Interviewer: The target is a PIN domain nuclease from Streptacidiphilus jiangxiensis, part of a toxin-antitoxin system. The site spans helices and their adjoining loops.

The target sequence: MTSSSLRAVPDASAVLAFVFDEQGAHAVEQLLPVSAIGTDNLTEVLVRCHARGYQRTGQELAADLQALGLQVVNGTTADQAARAAELVHLSKLEKDKHNGRTLARGDGQALALAERLGLPVVTGDTLWTELQHLVQVQIALFR

The starting nanobody, numbered sequentially rather than by an antibody scheme: QVQLVESGGGLVQPGRSLRLSCAASGYIDSSYAMAWYRQAPGKQRELVASILSPRFTNYADSVKGRFTISRDNGKNTVYLQMNSLKPEDTAVYYCNVDVTDYWGQGTQVTVSS

Modelled complex:
Amino acid sequence: MTSSSLRAVPDASAVLAFVFDEQGAHAVEQLLPVSAIGTDNLTEVLVRCHARGYQRTGQELAADLQALGLQVVNGTTADQAARAAELVHLSKLEKDKHNGRTLARGDGQALALAERLGLPVVTGDTLWTELQHLVQVQIALFR
Amino acid sequence: QVQLVESGGGLVQPGRSLRLSCAASGYIDSSYAMAWYRQAPGKQRELVASILSPRFTNYADSVKGRFTISRDNGKNTVYLQMNSLKPEDTAVYYCNVDVTDYWGQGTQVTVSS
């Protein structure tokens, strides 16, 4: 199996902005052919689409995203899971610096995947840019 | 409270086109899907098409390639362009805001020689 060179890990918010045609959707669309997503974040995307009334199955939606070039990374290592949990914990230790905002579990999972792959993470959440000092990869905003 | 009003139905010959409209009164979050269903006499209501966003639509197999769903969020309106109509498309067409149980009163489409 061959794939394009990967260049980014979009979080769920980035993929959802594309699916919902929100601000920044075009930028995310152009990244999809070189993007990777973990199964946990893909689950979040699919759940959120169904909550908005998407009529097709999650498997059909996932196939559509993959046909647009999004690559699904199957499996999470124990080190990746531990790192995701650590990032969430560290964000909570700093929450007073960020108006009470912290990383959700899925946010830690996207960041840990990006670190595992050595790729920048792409998000719509400005909190993440305030947390750049905690992560080993570049954080970019798609909007 | 939301009210949905379908329009654009009528009697047409096979092979012709119709465009249905569904206008919503009241607030609808533009990120919720909207859909068209149809019900022929003696049959269960079936999904015809739904739209979440311009690139994420869904169609019944029987209408793929002939029907196109679209929406204008600025006007709270969803459309169904129905091309190459067949007698089998004869039904009352209803619009619906998905995830809610709000339905319009329907518009009749009759395809007959």

How do they meet?

Designer: All structures and binding changes here are computed, not measured. The binder's CDR1 loop meets target R52, CDR2 covers a hydrophobic patch around target V19, F20 and Y54, and CDR3 reaches target Q55.

Interviewer: True or false: T to K at binder position 57 would impair recognition.

Designer: True, recognition is predicted to suffer. This CDR2 threonine only grazes target R56, and the lysine variant has no reliable pose, so the cause is unclear.

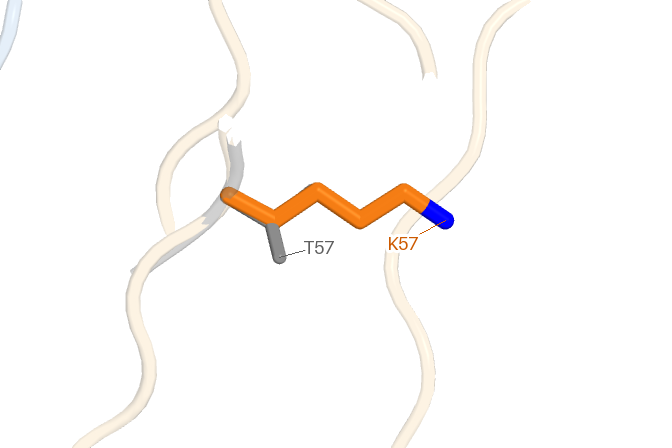
T to K at position 57, old side chain gray and new orange, with no target residue (otherwise blue) near enough to draw. Each close-up shows one of several predicted models, with close polar atoms joined by dashes; the text counts only contacts that most of the models share.

Interviewer: Does Y to Q at position 32 bind more tightly or more loosely than the running best?

Designer: More loosely, by prediction. The CDR1 tyrosine rests against target R52. Losing that ring may matter, though the variant cannot be placed confidently.

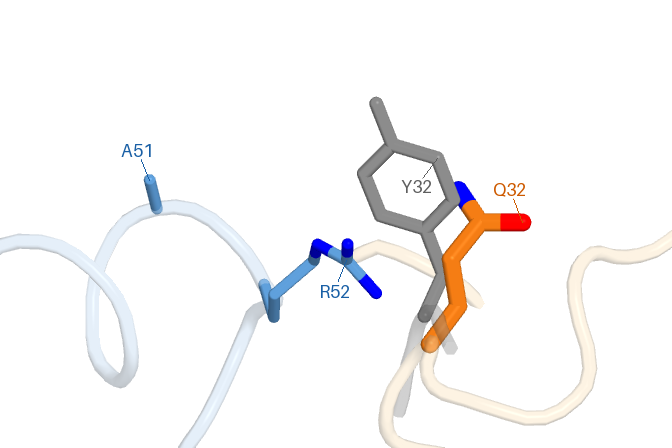
Y to Q at position 32, beside target A51 and R52.

Interviewer: Tighter or looser after S to G at position 31, S to F at 53, D to N at 98 and V to R at 99?

Designer: Looser, as modelled. Binder S31, S53 and D98 hydrogen-bond to target R52, the V19 backbone and Q55 respectively, while binder V99 is peripheral. The new pose is uncertain, and no single edit can be blamed.

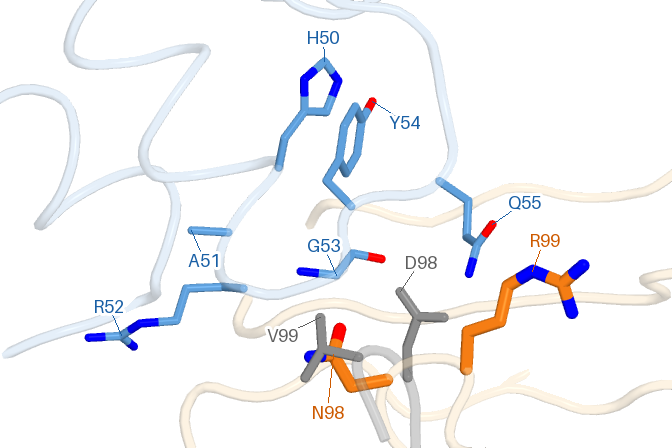
V to R at position 99 and D to N at 98, near target H50 through Q55.

Interviewer: What would you expect from N to G at position 58?

Designer: Expect stronger binding, making this the running best. The CDR2 asparagine lies against target Q55 and R56, whereas glycine's backbone hydrogen-bonds to target Y54. Binder A33, A35 and L47 gain packing, though some contacts go, including binder S31's hydrogen bond. Removing the side chain may let the backbone settle closer.

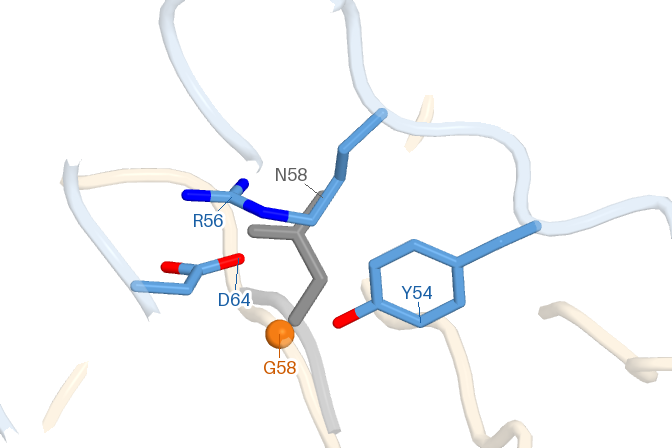
N to G at position 58, with target Y54, R56 and D64.

Interviewer: Is binding worse or better with A to R at position 33, L to Q at 52, S to A at 53 and F to I at 56?

Designer: Far worse in the prediction, with no dependable pose. Binder A33 and S53 bond to the target backbone, while L52 and F56 cover the hydrophobic patch. Changing all four probably disrupts the core of the interface.

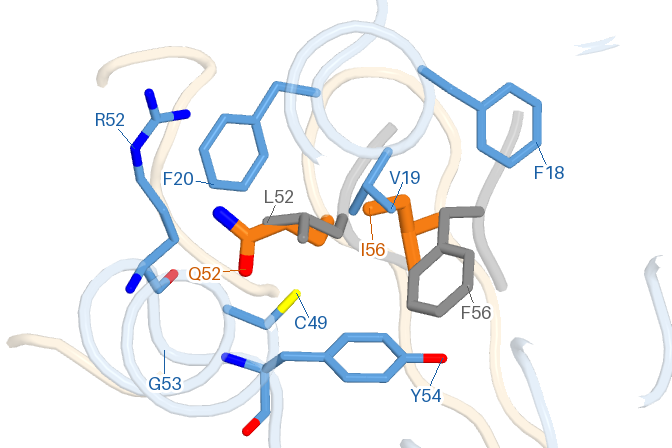
F to I at position 56 and L to Q at 52, with target V19, F20 and Y54.

Interviewer: I only have budget for improvements. Does I to D at position 51 qualify?

Designer: It doesn't; predicted binding drops sharply. This CDR2 isoleucine hardly contacts target Y54, and the variant's placement is unresolved. A charge here might disturb the binder's own packing.

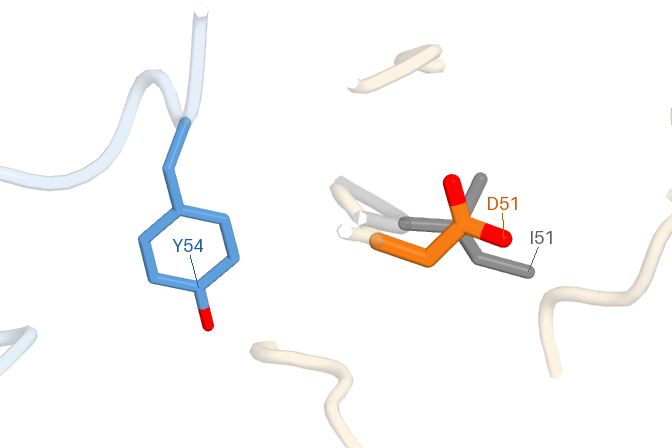
I to D at position 51, near target Y54.

Interviewer: True or false: Y to D at position 32 would impair recognition.

Designer: True, and the computed loss is large. Aspartate could in principle pair with target R52, but it removes the ring lying against that arginine, and no trustworthy pose emerges.

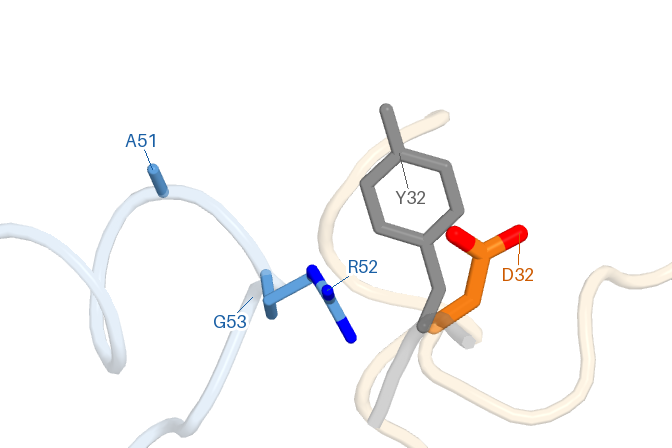
Y to D at position 32, with target A51, R52 and G53.

Interviewer: Would G to S at position 58 bind more tightly or more loosely?

Designer: Much more loosely, the model says, leaving the pose uncertain. Glycine's backbone bond to target Y54 may need a closeness or conformation that even a small side chain hinders.

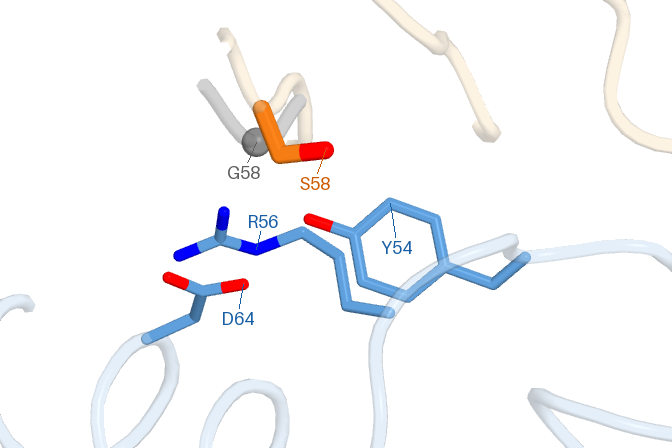
G to S at position 58, with target Y54, R56 and D64.

Interviewer: Tighter or looser after V to G at position 99?

Designer: Far looser, by prediction. In the running best, this CDR3 valine sits against target Q55. Glycine may forfeit that contact and slacken the loop, but its arrangement is unclear.

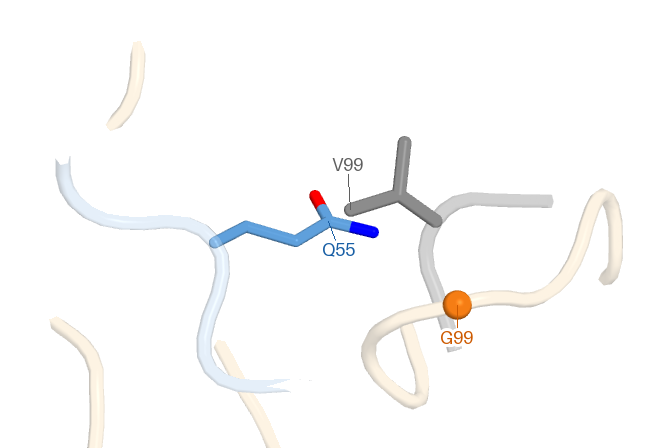
V to G at position 99, beside target Q55.

Interviewer: What would you expect from S to F at position 53 alone?

Designer: Expect much weaker binding. The serine hydrogen-bonds to the backbone of target V19 and touches F20. The variant has no convincing pose; phenylalanine lacks the hydroxyl and is probably too bulky.

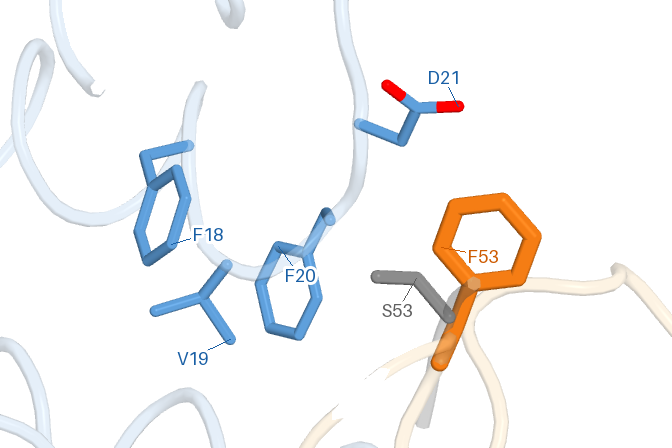
S to F at position 53, with target F18 through D21.

Interviewer: Is binding worse or better with R to V at position 55?

Designer: Worse, as computed. This CDR2 arginine forms salt bridges with target D21 and E29 and lies along F18, A25 and H26. Valine, short and uncharged, keeps only packing against target F18 and D21, which likely explains the loss.

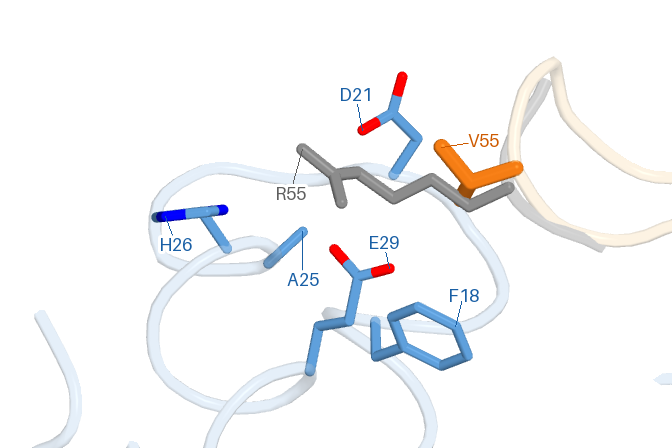
R to V at position 55, with target F18, D21, H26 and E29.

Interviewer: Does V to Q at position 97 earn a place in my budget?

Designer: It does; predicted binding rises greatly, and it becomes the running best. Both residues only skim target Q55 from CDR3, with glutamine also brushing G53. Elsewhere, binder S31 gains a backbone hydrogen bond to target R52 and binder P54 meets target D21, while binder T57 loses its backbone bond to target Y54. These shifts don't readily explain so large a gain.

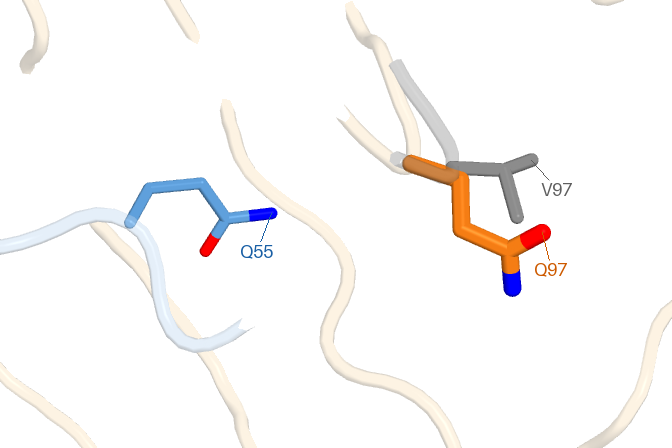
V to Q at position 97, near target Q55.

Interviewer: True or false: Y to W at position 32, L to M at 52, G to Y at 58 and Q to H at 97 would together impair recognition.

Designer: True, severely so in the model. Tryptophan still contacts target R52, methionine keeps the hydrophobic contacts except target C49, and histidine stays marginal. Tyrosine trades glycine's backbone bond to target Y54 for a hydrogen bond to R56. Overwriting both earlier gains may be responsible, but this trial cannot separate the edits.

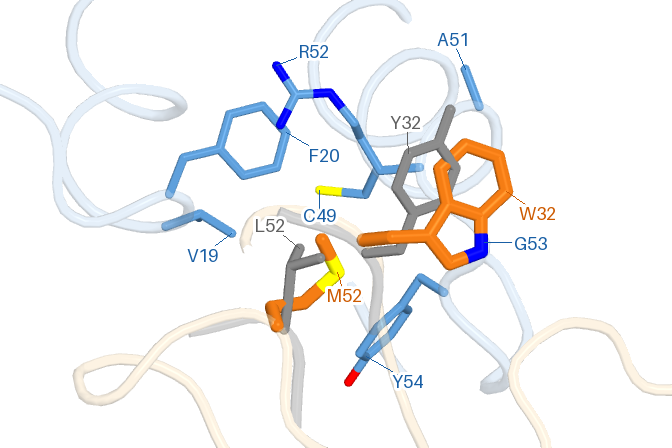
L to M at position 52 and Y to W at 32, with target F20, C49, R52 and Y54.

Interviewer: Does S to T at position 31 bind more tightly or more loosely?

Designer: Neither; it is predicted to bind about as well. Threonine keeps the backbone hydrogen bond to target R52 and adds packing there, without evident benefit. The running best stands.

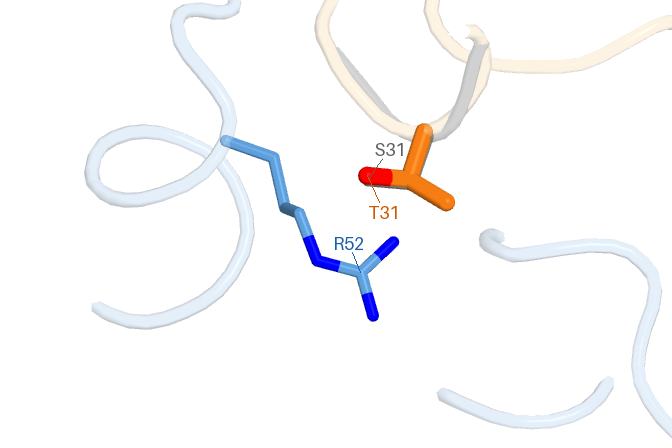
S to T at position 31, beside target R52.

Interviewer: Tighter or looser after A to G at position 33?

Designer: Looser, as modelled. The backbone-to-backbone bond with target R52 survives, but packing against target G53 and Y54 disappears. Binder S31 and S50 lose hydrogen bonds, although Y37 gains one. Alanine's methyl probably helps seat CDR1.

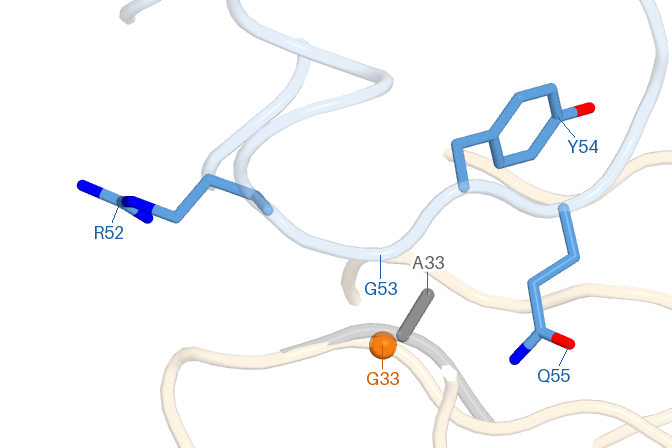
A to G at position 33, with target R52 through Q55.

Interviewer: What would you expect from Y to Q at position 32 on the present running best?

Designer: Expect roughly unchanged binding, so the edit isn't kept. Glutamine lies against target R52 as tyrosine does, though binder A33 loses contact with target Y54. The edits at 58 and 97 may make the ring more dispensable than in the starting design.

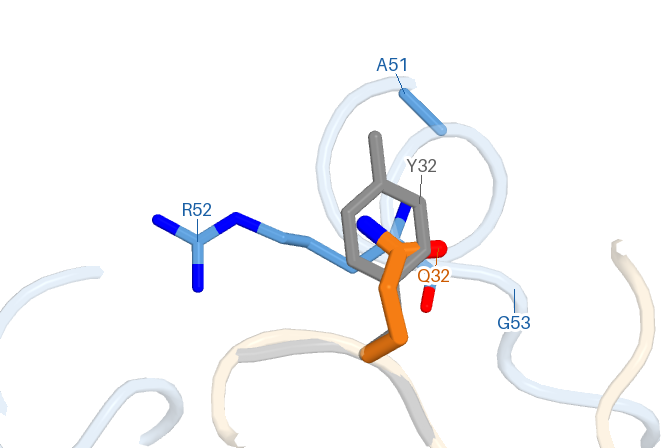
Y to Q at position 32, with target A51, R52 and G53.

Interviewer: Is binding worse or better with S to T at position 31, Y to D at 32, T to K at 57 and D to G at 98?

Designer: Better, by prediction, and all four carry forward. Binder T31 hydrogen-bonds to target R52 and adds contact with F20, while binder D32 replaces ring packing with a salt bridge to that arginine. Positions 57 and 98 remain marginal. Binder Y37 and N96 gain contacts with target Q55, and target R52 now meets binder V99 instead of L52. The edits at 32 and 57 each fare poorly alone in earlier designs, so context seems to matter, and none gets individual credit.

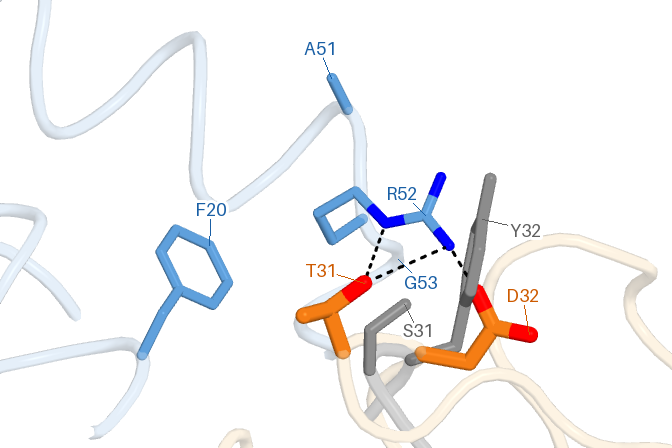
S to T at position 31 and Y to D at 32, with target F20 and R52.

Interviewer: Which design is best overall?

Designer: That one, combining those four edits with G58 and Q97. Its predicted binding is far better than the starting design's, and its interface is modelled with confidence.

Its sequence: QVQLVESGGGLVQPGRSLRLSCAASGYIDSTDAMAWYRQAPGKQRELVASILSPRFKGYADSVKGRFTISRDNGKNTVYLQMNSLKPEDTAVYYCNQGVTDYWGQGTQVTVSS

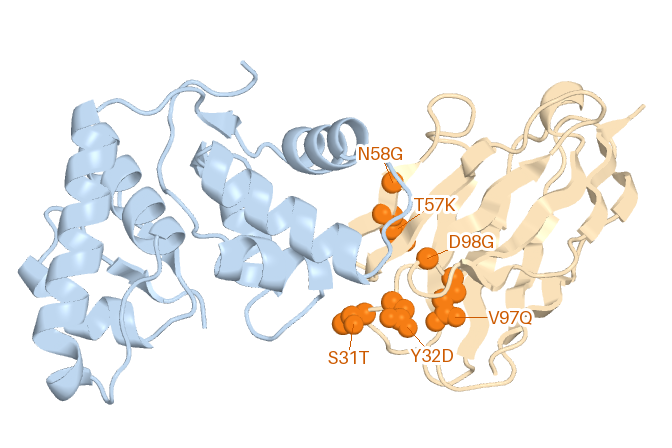
The final complex, target pale blue and binder pale orange, with side chains that differ from the start as orange spheres.

Interviewer: What does this target want from a binder?

Designer: The predictions favor a close fit to the target loop from R52 to R56, with alanine at binder position 33 and glycine at 58. They favor keeping hydrophobic binder L52 and F56 over the patch around target V19 and Y54, a small hydrogen-bonding side chain at binder 53, and arginine at binder 55 facing target D21 and E29. Glutamine at binder 97 is also preferred, for unclear reasons.

Target R52 accepts a ring, an amide or an acid at binder 32, depending on the surrounding design. In the binder, the predictions argue against bulk at 53, a side chain at 58, an acid at 51, a short neutral residue at 55, and glycine at 33 or 99.